# Design review: a minibinder against D-aminoacyl-tRNA deacylase

The target was D-aminoacyl-tRNA deacylase from Gammaproteobacteria.

Target sequence: MKALLQRVTSAHVTVDQTMVSSIGSGVLVFLAVLKGDGPDQADWLANKIVRYRIFPSEDRPMDRSLVDIEGDALVVPQFTLAAQTARGNRPDFSQAMAPEEARDLFEYFVTSLRSIHPKVKVGSFQENMQVSLVNDGPVTIFLSREPAPVQE

Starting binder sequence: GGFSNDPNAKYAVVIRVEGQDLYVYANERAAKELSKILKKLEGKKLTFEELDKRLKPFLNDRNYAYLKFEAKKRGEVALSFYSKKVKRVRV

Structure prediction before any mutation:
């Protein structure tokens, strides 16, 4: 499971010119659900996102977590993070989980995240979204959690 | 509701499905009610529809979403359970 985190002063999602969700200071999370992902990958990423120290303190520029600042999270489904880019110029998304299963695991991820940090807003699954943000920093972090390889 | 988020609950009913433990914190009456239902379900292969019908009132959002994902992915799941008295340490 892959996540792209952006530290923001604000972010919002618009669908067909209607605002679906909006946050103030916090983190924008683009999430890709991959084949072989399960609840364990979702739980690991949820814990990491709320605890990863990307917010400033008086002493350090990257010292506080999302939980520490009581900030907002906006979670946006972004299967295109699954792109395999090493070969050719046509994006390959074959690693992305199938849409119905991906929706169910995305919903699990959101509930897992809300269970440890309640200030969570969500984009719109399987819709064209316009995502607006003010990146604060800038600060952008890639996070990834892969399933363990199957061994005989 | 009061089954999964009660900080003063004296009992935990622990439901194991596909390698995760789903904790349901409850008073004695609710824990006994849930345990009676689970005893009838234990060891059987169950669809999400069957789990939803029987267990939805007892599950928090995370536990429900877990069961939904695993049961739909696999078609059917089996569960096991136990209950215990919970003594919460004051923090």
């Amino acid at each position: 499971m892959k996540a792209l985190l952006q530290r923001v002063t604000s972010a919002h999602v618009t669908v067909d010119q209607t605002m679906v969700s909006s946050i103030g200071s916090g983190v924008l999370v683009f999430l890709a659900v991959l084949k072989g992902d399960g609840p364990d990958q979702a739980d690991w990423l949820a814990n990491k996102i709320v605890r990863y120290r990307i917010f400033p303190s008086e002493d350090r520029p990257m010292d506080r977590s999302l939980v520490d600042i009581e900030g907002d999270a906006l979670v946006v489904p972004q299967f295109t993070l699954a792109a395999q880019t090493a070969r050719g110029n046509r994006p390959d998304f074959s690693q992305a989980m199938a849409p119905e299963e991906a929706r169910d695991l995305f919903e699990y991820f959101v509930t897992s995240l809300r269970s440890i940090h309640p200030k969570v807003k969500v984009g719109s699954f399987q819709e064209n979204m316009q995502v607006s943000l003010v990146n604060d920093g800038p600060v952008t972090i890639f996070l990834s959690r892969e399933p363990a390889p199957v061994q005989e | 509701g009061g089954f999964s988020n009660d900080p003063n609950a004296k009992y935990a009913v622990v439901i194991r499905v596909e390698g995760q433990d789903l904790y349901v914190y409850a008073n004695e009456r609710a824990a006994k009610e849930l345990s009676k239902i689970l005893k009838k379900l234990e060891g059987k292969k169950l669809t999400f529809e069957e789990l939803d019908k029987r267990l939805k009132p007892f599950l928090n959002d995370r536990n429900y979403a877990y069961l939904k994902f695993e049961a739909k992915k696999r078609g059917e799941v089996a569960l096991s359970f136990y209950s215990k008295k919970v003594k919460r340490v004051r923090v």

All structures and outcomes here were predicted computationally, and none was tested in the laboratory.

## Round 1: K73Q

The replacement K73Q, in the binder's third helix, ranked about level with the starting design. Lys73 had packed against the target's Glu101 and formed a salt bridge with it. Glutamine offered a hydrogen bond instead, which, with some shifts in nearby contacts, may have been sufficient. The starting design remained the template, the best design so far and the basis for the next replacement.

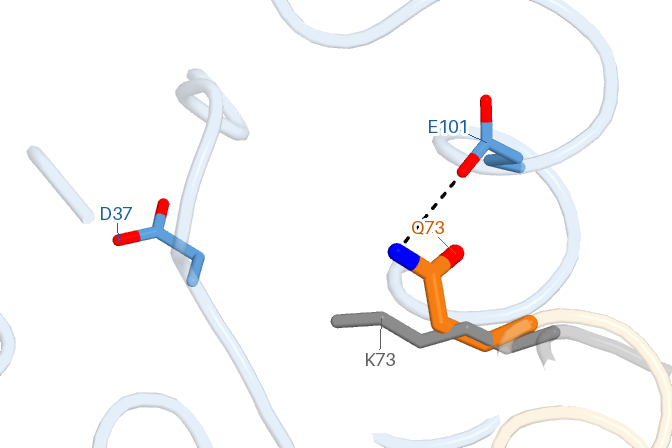
K73Q with the old side chain in gray, the new one in orange and the target's Asp37 and Glu101 in blue. Dashes in these pictures mark polar contacts in a single prediction; the text counts only contacts that most of the models share.

## Round 2: S80T

S80T, in the binder's third strand, ranked better and entered the template. Neither serine nor threonine made steady contact with the target. Elsewhere, the binder's Asp61 and Arg62 gained packing against the target's Thr111 and Tyr108, respectively, while binder Gln20 lost its hydrogen bond to target Asp43 and binder Glu70 eased off target Pro39. Threonine generally suits strands and may have steadied the fold, so any benefit was probably indirect.

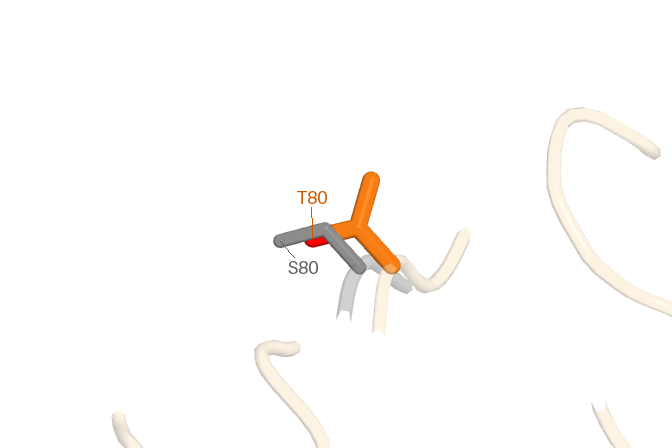
S80T, with no target residue near enough to be drawn.

## Round 3: E70R

E70R was predicted to be severely damaging and was dropped. Glu70, on the binder's third helix, had only grazed Pro39 in a target helix, yet with arginine the binder could not be placed reliably. So slight a contact did not explain the loss.

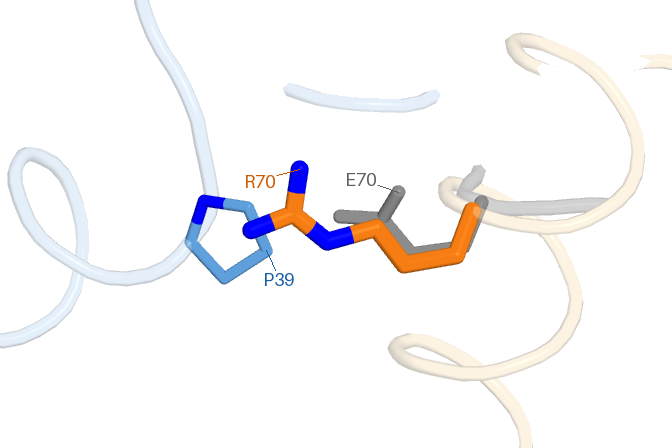
E70R beside the target's Pro39.

## Round 4: K72M

With K72M, the design ranked far worse than the template. The binder's Lys72 had lain against the target's Asp104 and formed a salt bridge with it, whereas methionine hardly reached that residue. Methionine is similarly long and flexible but uncharged, which suggested that the positive charge mattered here.

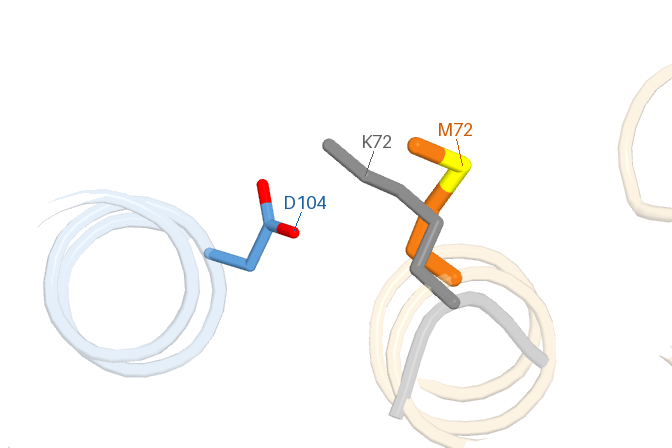
K72M beside the target's Asp104.

## Round 5: Y66A

Y66A brought a large predicted loss and was not kept. Tyr66, on the binder's third helix, had packed against the target's Pro39 and Tyr108; the alanine variant had no dependable binding position. Proline and tyrosine both offer good surfaces for an aromatic ring, and a methyl group was probably too small to span them.

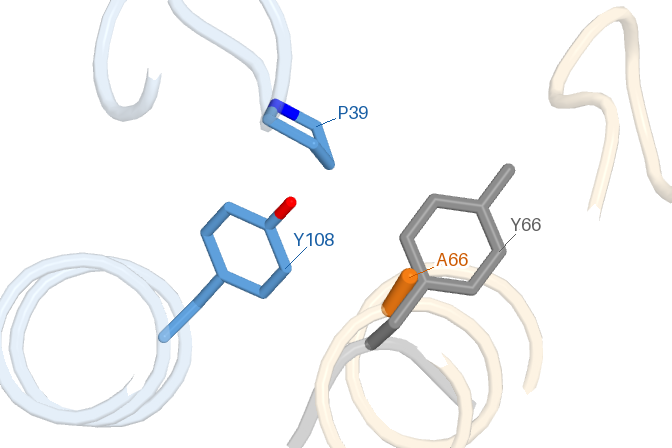
Y66A with the target's Pro39 and Tyr108.

## Round 6: R62H

R62H ranked far worse, leaving the template unchanged. From the binder's third helix, Arg62 had made a salt bridge to the target's Asp43, hydrogen-bonded to its Tyr108 and packed against its Tyr108, Thr111 and Ser112. With histidine, the arrangement of the complex became uncertain. That shorter, mostly neutral side chain was presumably a poor partner for the aspartate.

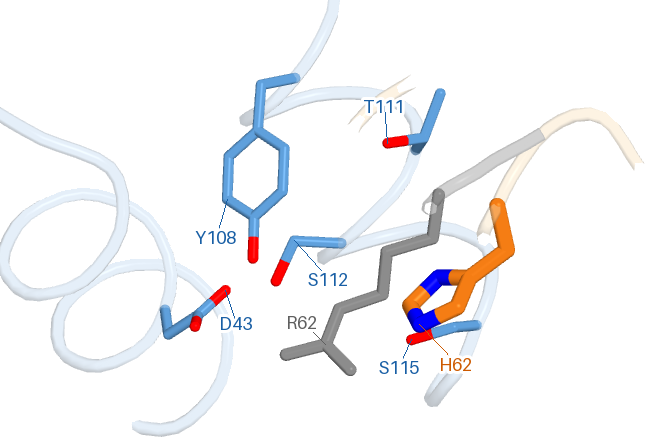
R62H laid onto the earlier design's pose, with the target's Asp43, Tyr108, Thr111 and Ser112.

## Round 7: K68M

The K68M variant was predicted to bind much more weakly and was set aside. Lys68, also on the binder's third helix, had formed a salt bridge with the target's Glu107, while methionine found no lasting partner. Packing also disappeared between binder Asp61 and target Thr111, and between binder Arg62 and target Tyr108 and Ser112. The charge pair may therefore have helped seat the helix.

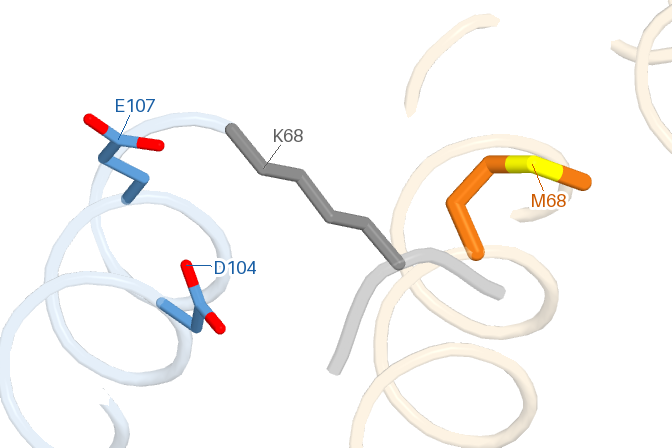
K68M near the target's Asp104 and Glu107.

## Round 8: R62N

R62N produced a large predicted loss, so arginine stayed. The binder no longer settled convincingly on the target, leaving no trustworthy contacts to compare. Asparagine can form hydrogen bonds, but it probably lacked the reach and charge that had linked the binder's Arg62 to the target's Asp43.

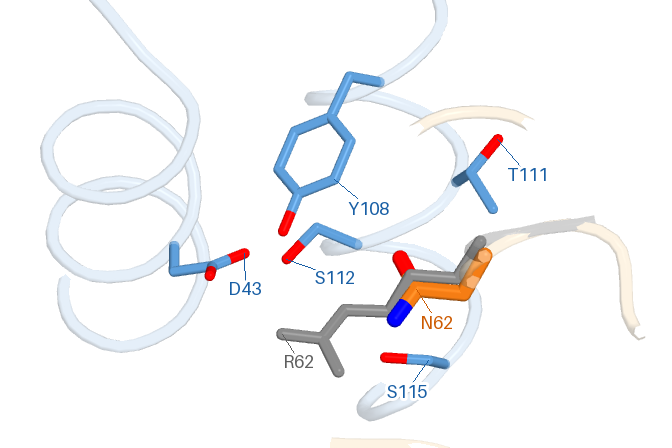
R62N with the target's Asp43, Tyr108, Thr111 and Ser112.

## Round 9: Q20A

Q20A, in the binder's second strand, ranked far worse and was discarded. In this template Gln20 had merely brushed the target's Asp40, and alanine made no steady contact. A longer polar side chain may have suited these acidic surroundings, but the contacts did not account for the size of the drop.

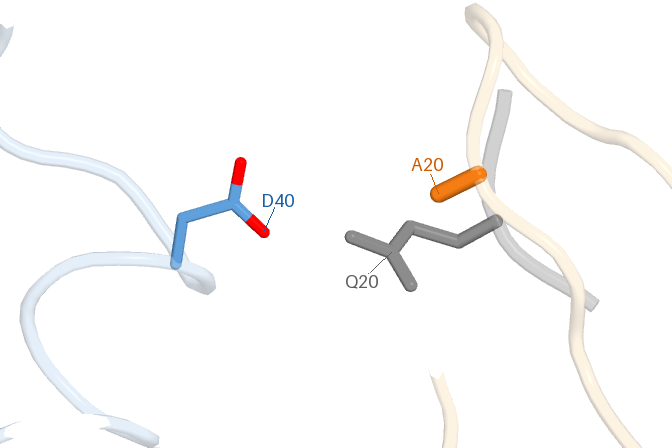
Q20A beside the target's Asp40.

## Round 10: F69W

F69W ranked worse, and the template kept phenylalanine. Phe69, on the binder's third helix, had nestled against the target's Pro39, Glu101, Asp104 and Leu105. Tryptophan retained those partners and also reached Met97 in a target loop. The added contact did not yield a better design, perhaps because the larger ring fitted less comfortably.

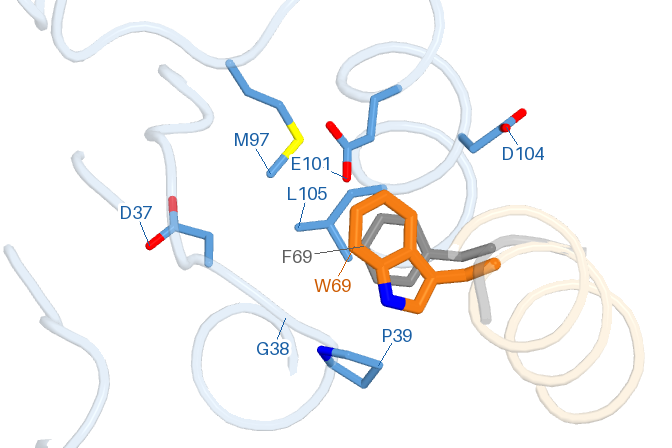
F69W among target residues including Pro39, Met97, Glu101, Asp104 and Leu105.

## Round 11: K72R

K72R was predicted to be advantageous and joined S80T in the template. The binder's Lys72 had engaged the target's Asp104 through packing and a salt bridge. Arginine preserved both and extended them to Glu100, a turn away on the same target helix. Its longer reach and broad charged group plausibly let it span these carboxylates. Binder Lys68 also gained packing against target Asp104, as did binder Phe69 against target Gly38.

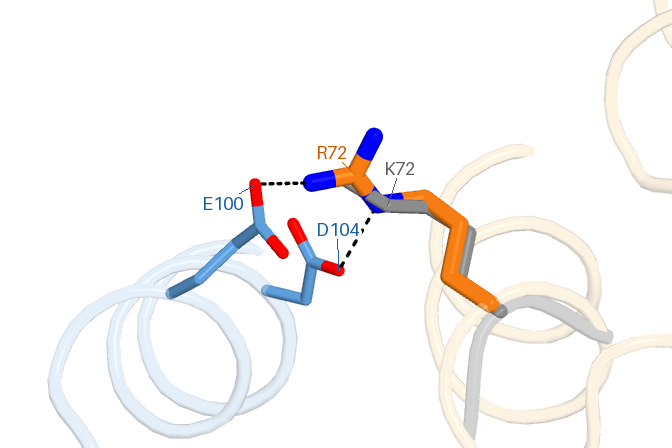
K72R with the target's Glu100 and Asp104.

## Round 12: R62K

R62K was predicted to be tolerated, ranking about the same, and was not carried forward. Like the binder's Arg62, lysine formed a salt bridge with the target's Asp43 and lay against its Tyr108, Thr111 and Ser112. The hydrogen bond to that tyrosine was lost. Set beside histidine and asparagine, this suggested that length and positive charge mattered more than the hydrogen bond.

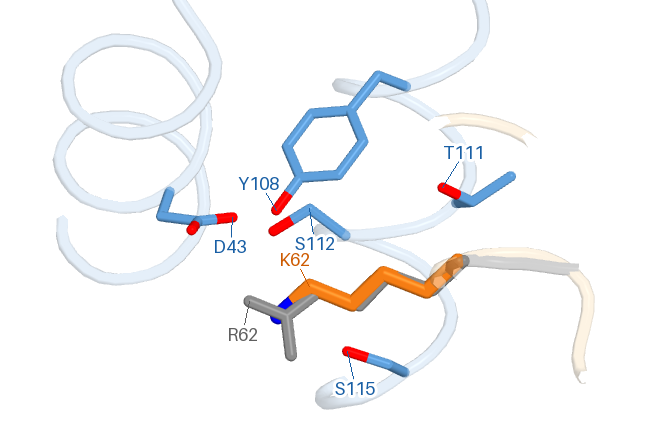
R62K with the target's Asp43, Tyr108, Thr111 and Ser112.

## Round 13: R72E

R72E ranked far worse and was rejected. The binder's Arg72 had paired with the target's Glu100 and Asp104, whereas the glutamate variant gave no reliable complex. Repulsion between like charges was the likely cause, consistent with the preference for lysine or arginine over methionine here.

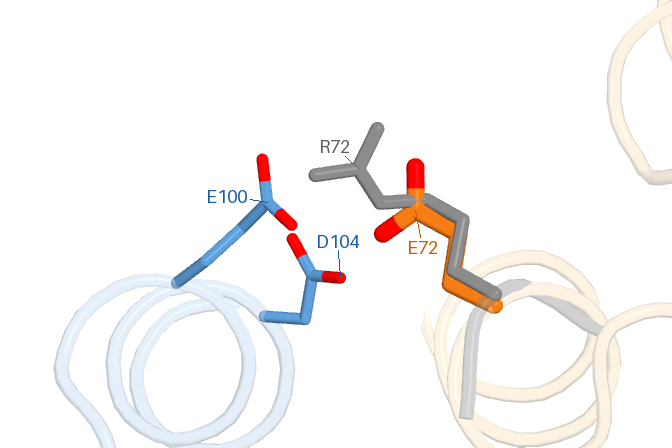
R72E laid onto the earlier design's pose, with the target's Glu100 and Asp104.

## Round 14: F69T

F69T was predicted to be highly damaging, and the template stood. The binder's Phe69 had rested against the target's Gly38, Pro39, Glu101, Asp104 and Leu105; with threonine, the binder's placement was in doubt. A small polar side chain probably could not fill that space. Together with the tryptophan result, this pointed to phenylalanine being about the size the site preferred.

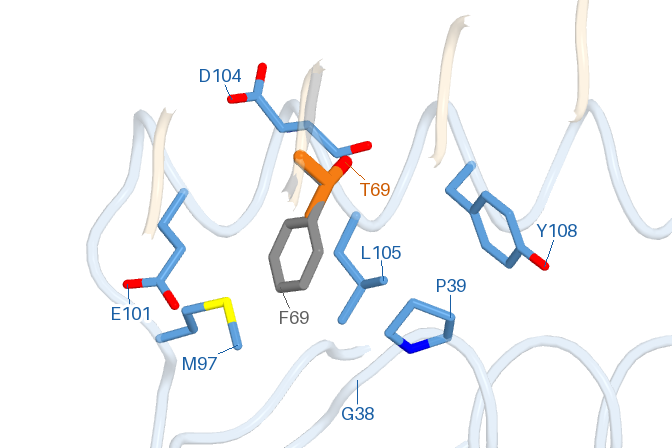
F69T laid onto the earlier design's pose, with target residues including Gly38, Pro39, Glu101, Asp104 and Leu105.

## Round 15: Q20R

Q20R gave a predicted gain and was kept. In this template, the binder's Gln20 had hydrogen-bonded to the target's Tyr108. Arginine maintained that bond and added salt bridges to the target's Asp40 and Asp43. The improvement likely came from bringing a positive charge to these acids on a long polar side chain, features that alanine had lacked.

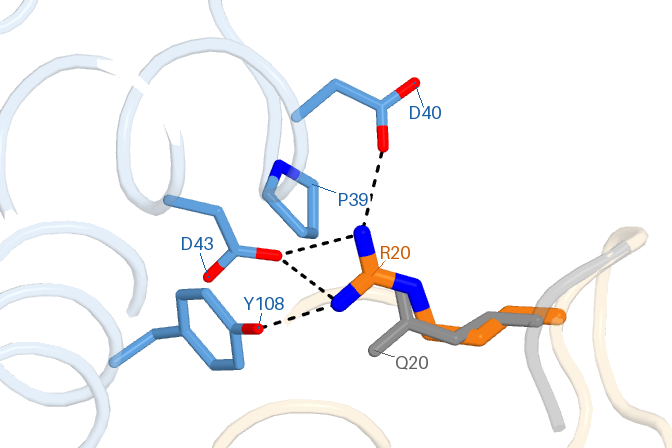
Q20R with the target's Pro39, Asp40, Asp43 and Tyr108.

## The final design

The best design combined S80T, K72R and Q20R. It ranked far better than the start, and its interface was predicted with confidence.

Final binder sequence: GGFSNDPNAKYAVVIRVEGRDLYVYANERAAKELSKILKKLEGKKLTFEELDKRLKPFLNDRNYAYLKFEARKRGEVALTFYSKKVKRVRV

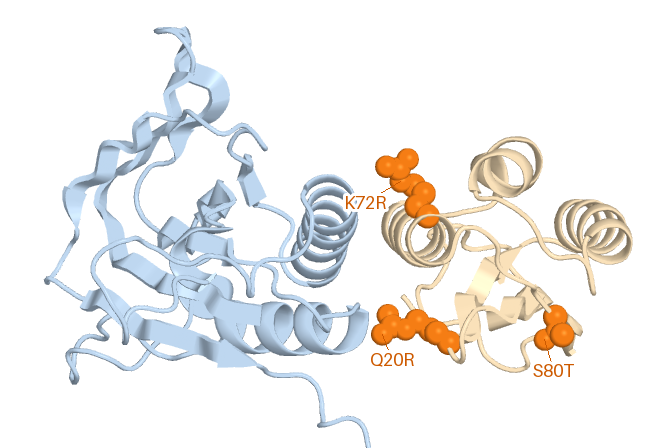
The whole final complex, with the target in pale blue, the binder in pale orange and the side chains changed by Q20R, K72R and S80T as orange spheres.

## What this target wants from a binder

The predictions favored aromatic packing surrounded by long, positively charged side chains, mostly on the binder's third helix. Binder Tyr66 covered the target's Pro39 and Tyr108, with binder Ala65 also against that tyrosine. Binder Phe69 fitted among the target's Pro39, Glu101, Asp104 and Leu105.

Around them, binder Arg20 paired with target Asp40 and Asp43, arginine or lysine at binder position 62 with target Asp43, and binder Lys68 with target Glu107. Binder Arg72 paired with target Asp104, although its contact with target Glu100 did not persist in the final model. Binder position 73 tolerated neutral glutamine, and threonine was preferred to serine at position 80, off the interface.

On the binder, the predictions argued against shrinking positions 20, 66 or 69, enlarging 69 to tryptophan, removing the charge at 62, 68 or 72, and reversing it at 72. Added positive charge was favored where it met a target carboxylate, but arginine at position 70 ranked far worse despite the site's overall acidity.